The starting design is an antibody Fv, modelled with both chains lying against an RNA-binding S4 domain-containing protein from Acuticoccus.

Target: MADDATGQRLDKWLCYARFAKTRTVAQALVEGGKVRVNRVKITQPSRTVRTDDVLTIRLPRDVRVVRVIGFSDRRVSPAETAALYVILSDDG

Starting design: VH: QVQLVQSGAEVKKPGSSVKVSCKASGGSINNLAVSWVRQAPGQGLEWMGGILAGFGIINYAQKFQGRVTITADESSAYMELSSLRSEDTAVYYCATKRIGSGKQGLVYWGQGTLVTVSS VL: DIQMTQSPSTLSASVGDRVTITCRASQNIFKVLAWYQQKPGKAPNLLIYKASRLFTGVPSRFSGSGSGTEFTLTISSLQPDDLATYYCQQGFPRYTFGQGTKVEVK

Folding the sequences together gives this model.
């Protein structure tokens, strides 16, 4: 179970935060070099992310910079993503 | 440990601008989230804006949008406030945290820079 | 921007008293909240981050609680060294501070 003390696998977090439709797609994003954690490219899907980490996520038509603020044990609804991250690249 | 050293006190006339510098040591500016916080005499803390230089991201408090410009180079962050008024007399702090440190607060503070705006 | 409202503005208590300061956010900020202590003529010091996590070196008589819109800072047994002004701060992209709570020792 993910929590603030232990963090969560990057592939799980990306899926649950709705940056990927499935765990398999999330793993492909990471292995394809599309994700940086605190400016460092991470290709290992099992890499732990923790609160306060800043992720740069390259999507097909978009690049997102987000700060991790929470974790879920399931893929959340679009509205519930507000509990998992804050978007840094937009005015909020 | 990150240390922040700010430029010295300034006396300015109304209508002019001031630029305060904040030199970081013990860490790269690109790995820091730098904020500018001011405090007028006898008043509370007021966040003005901040920069994540390693990400090219700058945010301003709504109150200061249009008057404040925050920039950075490899070793320092800068805050410039234009169209100064007497109400801008305050101590100006730079404050920072390491990105990804898990500490969701401003950990390292500069010594403060007194800016006095008077005729 | 998110408004942060602290109460009380000023608090006077005796050494050994339990002191509670509250902070209310204008919208849900989850646990993205910090508390600072500021003594006269000095920069603020971080006390609490993530609503309840004690920063390194901060005495254990300080504690924080809350989530969502309402938060508290508690000093379990007030000491003379705790004479200061205390600020809450929400950590969403455009930070805001509460207006502060000045704690005086009787």
């Amino acid at each position: 179970m993910a929590d603030d003390a232990t963090g969560q696998r990057l592939d799980k977090w990306l899926c649950y935060a709705r940056f990927a439709k499935t765990r398999t797609v999330a793993q492909a994003l990471v292995e394809g070099g599309k994700v940086r954690v605190n400016r460092v490219k991470i290709t290992q899907p099992s890499r732990t992310v923790r609160t306060d980490d800043v992720l740069t996520i390259r999507l097909p038509r978009d690049v997102r910079v987000v700060r991790v603020i929470g974790f879920s044990d399931r893929r959340v609804s679009p509205a519930e993503t507000a509990a998992l991250y804050v978007i840094l690249s937009d005015d909020g | 440990q990150v240390q922040l050293v700010q430029s010295g006190a300034e006396v300015k006339k109304p209508g002019s601008s001031v630029k305060v510098s904040c030199k970081a040591s013990g860490g790269s500016i690109n790995n820091l989230a730098v904020s500018w916080v001011r405090q007028a005499p006898g008043q509370g803390l007021e966040w003005m804006g901040g920069i994540l230089a390693g990400f090219g991201i700058i945010n301003y408090a709504q109150k200061f949008q249009g008057r404040v410009t925050i920039t950075a180079d490899e070793s320092s962050a800068y805050m410039e406030l234009s169209s100064l008024r007497s109400e801008d007399t305050a101590v100006y702090y730079c404050a920072t945290k390491r990105i990804g440190s898990g500490k969701q607060g401003l950990v390292y503070w500069g010594q403060g820079t007194l800016v006095t705006v008077s005729s | 921007d998110i408004q942060m409202t602290q109460s009380p503005s000023t608090l006077s208590a005796s050494v050994g008293d339990r002191v509670t300061i509250t902070c209310r956010a204008s919208q849900n900020i989850f646990k993205v909240l910090a508390w600072y202590q500021q003594k006269p003529g000095k920069a603020p010091n971080l006390l609490i981050y993530k609503a309840s996590r004690l920063f390194t070196g901060v005495p254990s008589r300080f504690s924080g609680s809350g989530s969502g819109t309402e938060f508290t800072l508690t000093i379990s047994s007030l000491q003379p060294d705790d004479l200061a002004t205390y600020y809450c701060q929400q950590g969403f992209p455009r930070y805001t501070f509460g207006q502060g709570t000045k704690v005086e020792v009787k």

Numbering is sequential along each chain. Heavy CDR-H2 covers target R39, V54, V65 and L88, while heavy CDR-H3 gathers around target D52. The light chain meets target T51, R67, I69, A82, A83 and V86.

All structures and outcomes here are computed, with each effect drawn from comparing predicted interfaces rather than from measurement. Each round mutates the template, meaning the best design so far.

Q: Heavy G54 makes a backbone hydrogen bond to target R39, and light F30 rests on target A82 and A83. Are heavy G54E and light F30E likely to make the binder stickier?

A: No, likely far less sticky, and the template stays. The model cannot place the variant reliably. Glutamate may suit the nonpolar alanines poorly or crowd the glycine's site, but the pairing hides which matters.

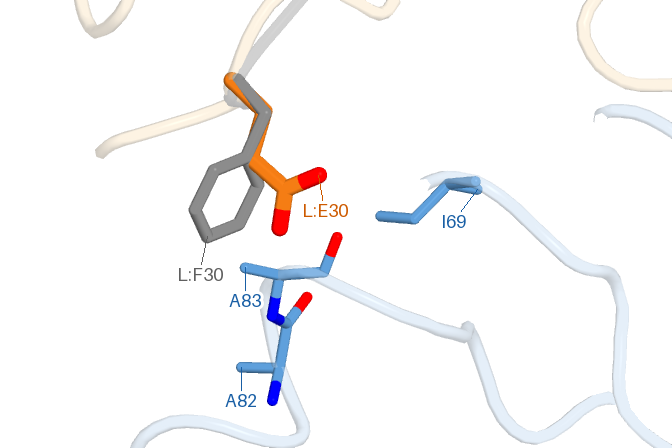
Light F30E on the template's pose near target I69, A82 and A83, with the old side chain gray, the new one orange and target residues blue. The close-ups each come from a single predicted structure, whose polar contacts are dashed; only those that persist from model to model count as bonds in the text.

Q: Heavy Q104 lies against target D52, and light R53 grazes target D4 and A5. Is the variant with heavy Q104L and light R53N predicted to bind worse than the template?

A: Yes, far worse, so both are dropped. No dependable pose emerges, leaving no contacts to explain the loss or assign it to either mutation.

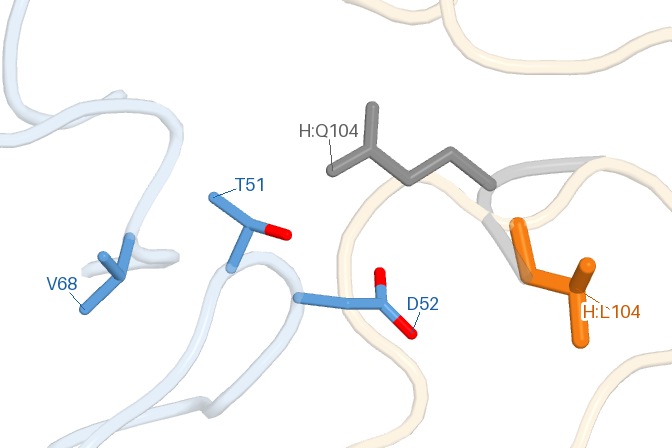
Heavy Q104L on the template's pose, with target T51, D52 and V68.

Q: Light F30 covers target A82 and A83, and light P93 sits on target V86. Would light F30Y and P93R help or hurt the predicted interaction?

A: Neither, really, and the template stands. Light Y30 keeps the alanine contacts, while light R93 trades target V86 for a salt bridge with target D91. The exchange may simply balance out.

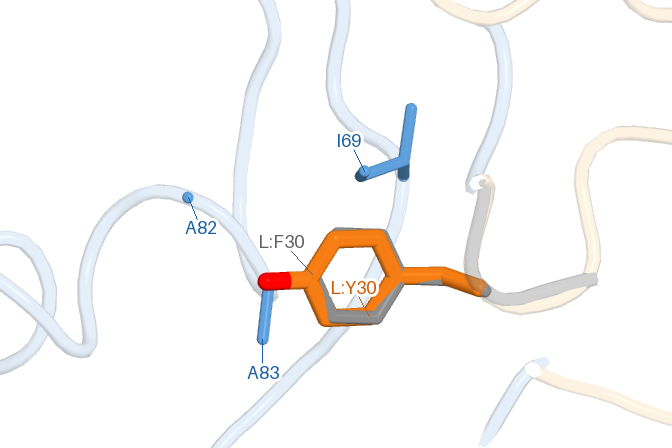
Light F30Y with target I69, A82 and A83.

Q: Heavy G100 brushes target N38, D52 and D53, and light R94 brushes target G92. Is predicted complex formation favoured or disfavoured by heavy G100N with light R94Y?

A: Strongly disfavoured, and neither is kept. The pose becomes uncertain, and this round alone cannot separate the two mutations.

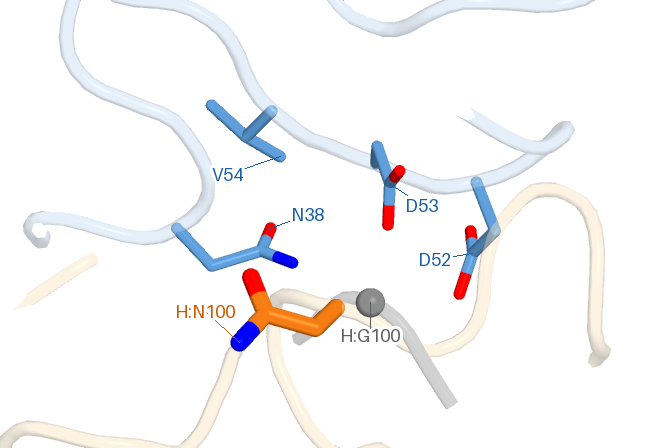
Heavy G100N on the template's pose, with target N38, D52, D53 and V54.

Q: Consider heavy L52A and G102M. Heavy L52 just reaches target L88, and the heavy G102 backbone hydrogen-bonds to target D52. Do they raise, lower or preserve predicted binding?

A: They lower it sharply and are discarded. The model finds no convincing arrangement. Methionine may disturb the loop where it holds target D52, though shortening the leucine could also contribute.

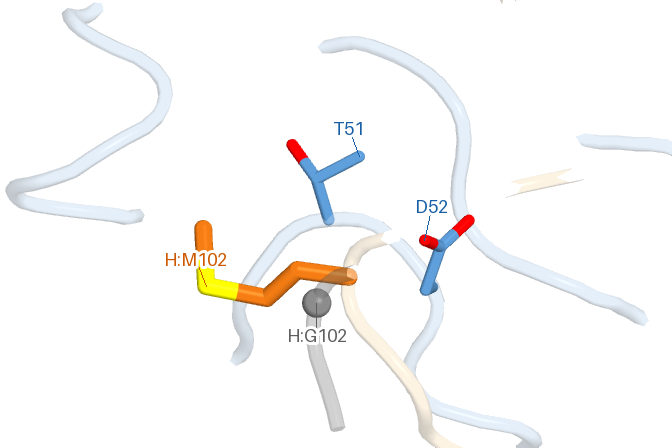
Heavy G102M with target T51 and D52.

Q: Heavy G100 sits at the edge of target N38, D52 and D53. Is heavy G100N alone likely to make the binder stickier?

A: No, likely far less sticky, so the template stays. This mutation suffices to leave the pose unresolved. Glycine probably allows a bend or close approach that asparagine makes difficult.

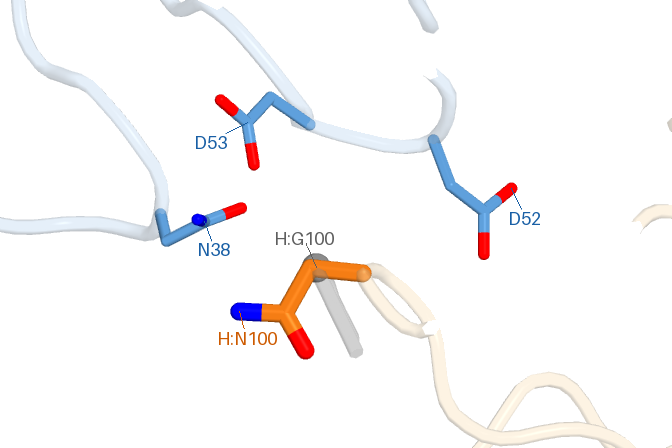
Heavy G100N with target N38, D52 and D53.

Q: Light K50 lies against target T51 and hydrogen-bonds to it. Is the light K50Y variant predicted to bind worse than the template?

A: No, it is better, and becomes the template. The tyrosine keeps contact with target T51 without that hydrogen bond. Light R53 gains a salt bridge to target D3, and heavy K97 no longer sits close to the like charge of target R67. The benefit may come from these shifts as well as the ring's broad surface.

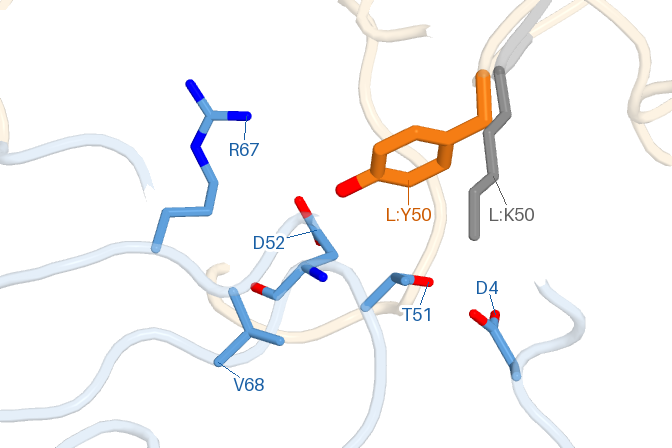
Light K50Y with target D4, T51, D52, R67 and V68.

Q: The heavy S101 backbone hydrogen-bonds to target D52, and light F30 now touches target I69, A82 and A83. Would heavy S101W and light F30Y help or hurt the predicted interaction?

A: Hurt, badly, and both are dropped. No trustworthy pose remains. Since light F30Y is tolerated in an earlier pairing, suspicion falls on the bulky tryptophan in the loop holding target D52.

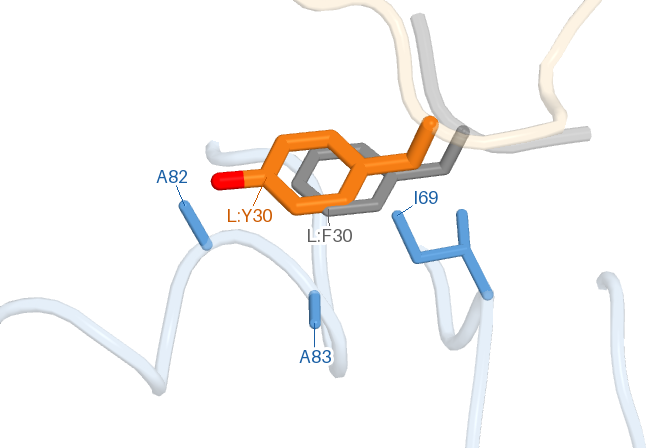
Light F30Y beside target I69, A82 and A83.

Q: Heavy N31 hydrogen-bonds to target R39, and light F92 leans on target V86. Is predicted complex formation favoured or disfavoured by heavy N31D with light F92M?

A: Favoured, and both join the template. Heavy D31 forms a salt bridge with target R39, while light M92 keeps the nonpolar contact with target V86. Charge pairing is a plausible reason, but neither mutation is tested alone.

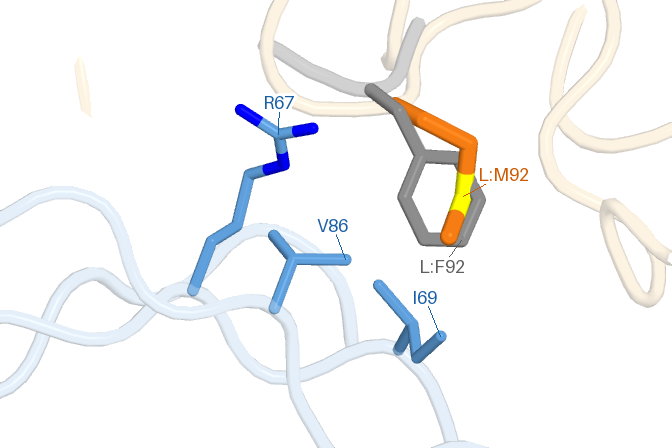
Light F92M with target R67, I69 and V86.

Q: Consider heavy V34T and light F30Y. Heavy V34 has no consistent target contact, and light F30 covers target I69, A82 and A83. Do they raise, lower or preserve predicted binding?

A: They preserve it and are not adopted. Heavy T34 stays out of the interface and light Y30 covers the same patch, suggesting that either aromatic ring serves.

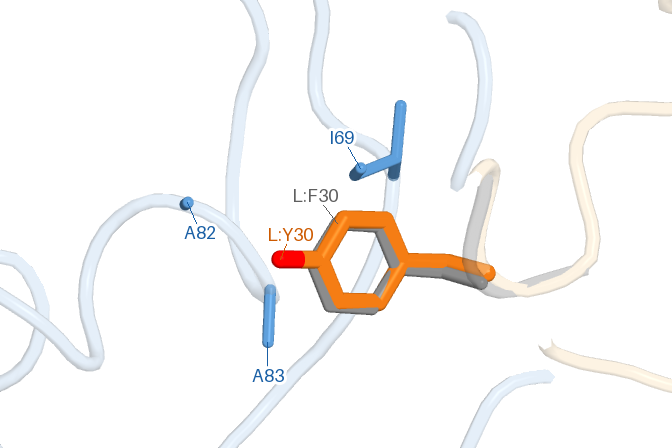
Light F30Y near target I69, A82 and A83.

Q: Light R94 only skims target D91 and G92. Is light R94G likely to make the binder stickier?

A: No, likely unchanged, so arginine stays. Glycine makes no lasting contact, which suggests that this touch on the target's tail contributes little.

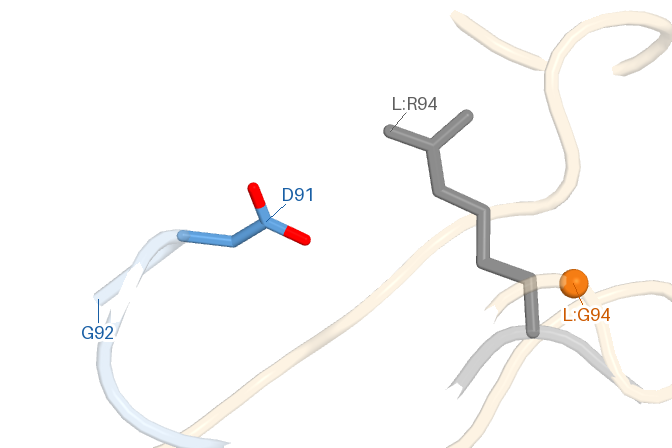
Light R94G with target D91 and G92.

Q: In the current template, light Y50 contacts target D4, T51 and I69, hydrogen-bonding to D4 and the I69 backbone. Light P93 rests on target V86. Is the variant with light Y50K and P93S predicted to bind worse?

A: No, it is about equivalent, and the template holds. Light K50 recovers its hydrogen bond to target T51, light S93 grazes target V86 and I87, and light M92 gains a backbone hydrogen bond to target R67. These may offset the lost ring, so tyrosine's advantage seems to depend on its surroundings.

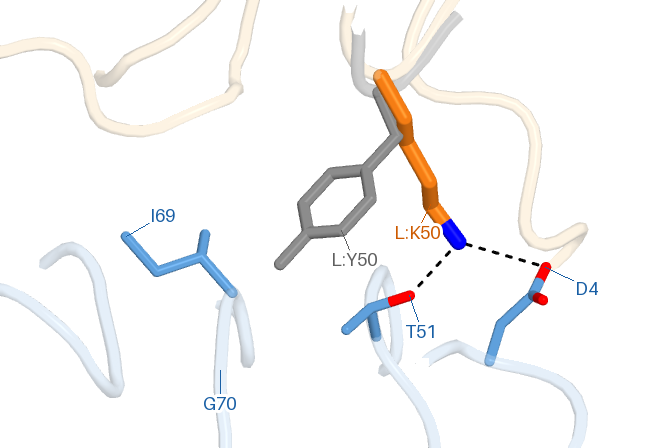
Light Y50K with target D4, T51, I69 and G70.

Q: Heavy G100 still brushes target N38, D52 and D53. Would heavy G100N help or hurt the predicted interaction on this template?

A: Hurt, and glycine stays. This time the variant has a pose, with the asparagine against target N38. That contact does not explain the loss, which again may reflect the loop's need for glycine.

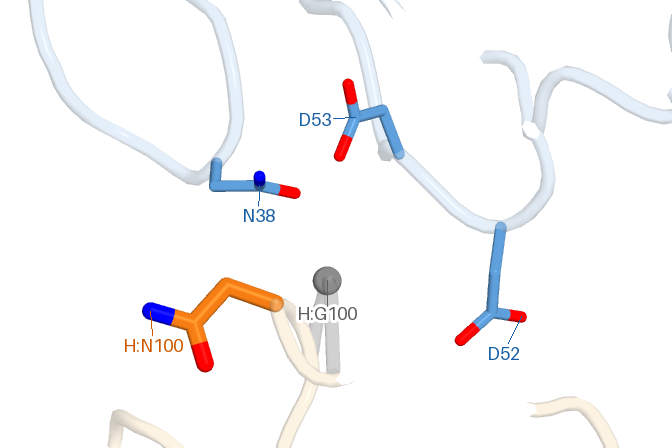
Heavy G100N beside target N38, D52 and D53.

Q: Heavy K103 grazes target D52, and heavy Q104 lies against it. Is predicted complex formation favoured or disfavoured by heavy K103E with Q104M?

A: Favoured, and both enter the template. Heavy E103 remains peripheral, while heavy M104 spreads across target T51, D52 and R67. Flexible, unbranched methionine may fit where the earlier leucine might not, though both come paired with other mutations and glutamate could share the credit.

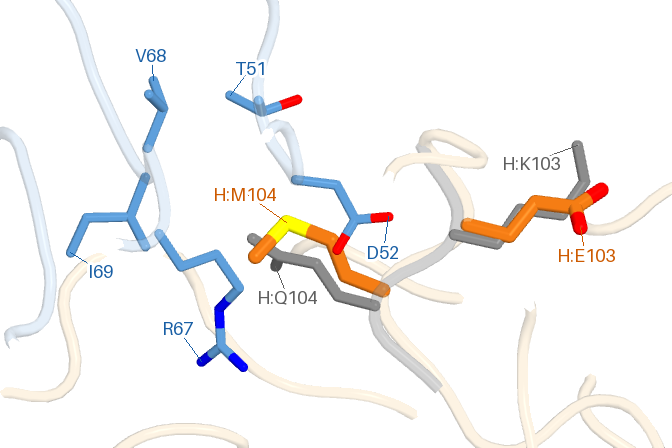
Heavy Q104M and K103E with target T51, D52, R67, V68 and I69.

Q: Consider heavy N30D and light R53Y. The heavy N30 backbone hydrogen-bonds to target R39, and light R53 now hydrogen-bonds to target T51. Do they raise, lower or preserve predicted binding?

A: They preserve it, and the template is unchanged. Heavy D30 keeps the backbone bond, which needs no particular side chain. Light Y53 merely brushes target A5, so the arginine's bond appears dispensable.

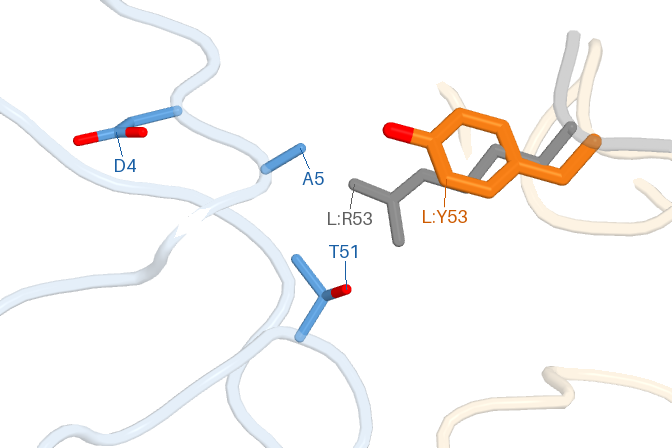
Light R53Y with target D4, A5 and T51.

Q: The heavy G102 backbone bonds to target D52, and light V32 nestles against target I69. Are heavy G102A and light V32Y likely to make the binder stickier?

A: No, likely far less sticky, and both are dropped. Light Y32 still meets target I69, but heavy A102 and S101 both lose their bonds to target D52. Heavy N30 also releases target R39 and heavy M104 leaves target R67, although heavy F55 gains target N38. Either larger side chain could be displacing the loops.

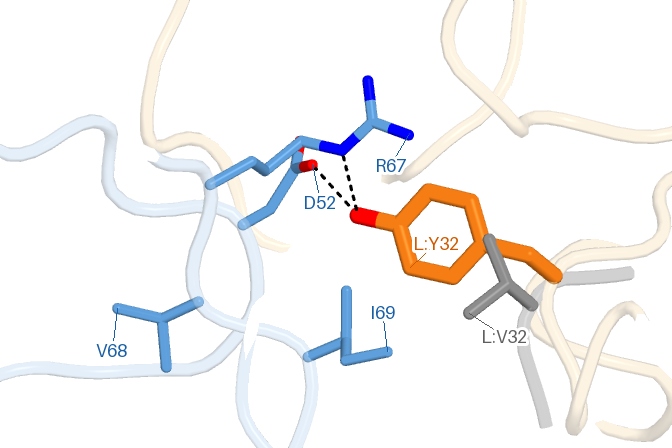
Light V32Y with target D52, R67, V68 and I69.

Q: Heavy F55 spans target R39, V54 and V65, and light R94 now hydrogen-bonds to the target D91 backbone. Is the variant with heavy F55V and light R94F predicted to bind worse?

A: Yes, it is worse, so the template stays. Heavy V55 no longer reaches target V54, and light F94 skims target L88 and D91. Other contacts shift, with light F30 and Y50 both leaving target I69. Given that light R94G is tolerated, losing the heavy F55 ring is the likelier cause, though unproven.

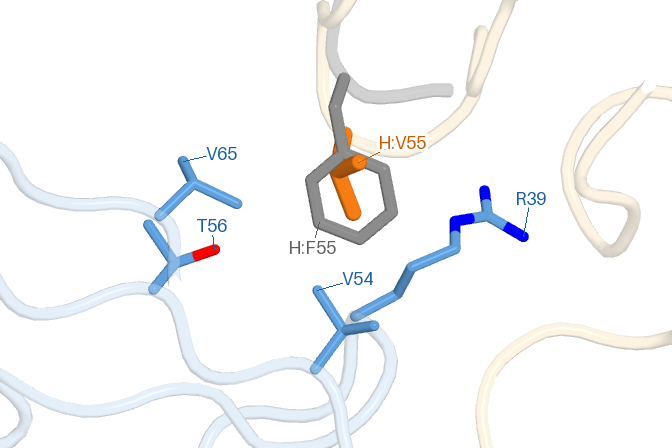
Heavy F55V with target R39, V54, T56 and V65.

Q: Heavy S101 and G102 both hold target D52 through backbone hydrogen bonds. Would heavy S101V and G102R help or hurt the predicted interaction?

A: Hurt, severely, and neither is kept. Both bonds disappear, heavy V101 only grazes target D52, and heavy R102 presses against the like charge of target R50. Repulsion may add to the cost, but every variant replacing this glycine fares poorly, pointing more generally to loop shape.

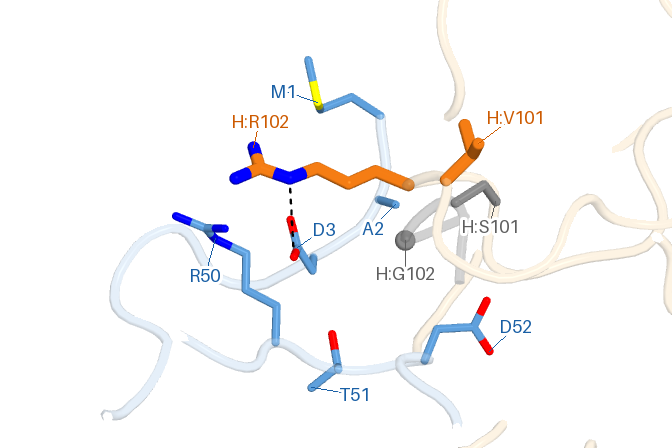
Heavy G102R and S101V with target M1, A2, D3, R50, T51 and D52.

The best design overall carries heavy N31D, K103E and Q104M with light K50Y and F92M. It is predicted to bind far better than the start, with a confidently modelled interface.

Final design: VH: QVQLVQSGAEVKKPGSSVKVSCKASGGSINDLAVSWVRQAPGQGLEWMGGILAGFGIINYAQKFQGRVTITADESSAYMELSSLRSEDTAVYYCATKRIGSGEMGLVYWGQGTLVTVSS VL: DIQMTQSPSTLSASVGDRVTITCRASQNIFKVLAWYQQKPGKAPNLLIYYASRLFTGVPSRFSGSGSGTEFTLTISSLQPDDLATYYCQQGMPRYTFGQGTKVEVK

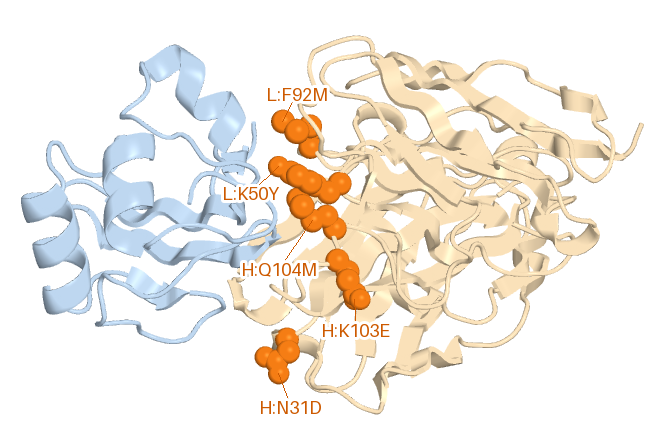
The final complex, with the target pale blue, the binder pale orange and side chains that differ from the start as orange spheres.

The predictions favour a binder that grips target D52 with a heavy K97 salt bridge and the backbones of heavy S101 and G102. They favour glycine at heavy 100 and, on evidence from paired mutations only, serine at heavy 101 and glycine at 102. Nearby, heavy M104 covers target T51, D52 and R67, while acidic heavy D31 complements target R39.

The rest is largely nonpolar. Heavy F55, I57 and I99 cover the patch around target V54, V65 and L88. An aromatic at light 30, with light V32 and Y50, surrounds target I69, and light M92 meets target V86. Light 53, 93 and 94 appear more forgiving.

The changes to avoid, according to the predictions, are chiefly larger side chains at heavy 100 to 102. Less certainly, they include shrinking heavy F55, enlarging light V32 and placing glutamate at heavy 54 or light 30.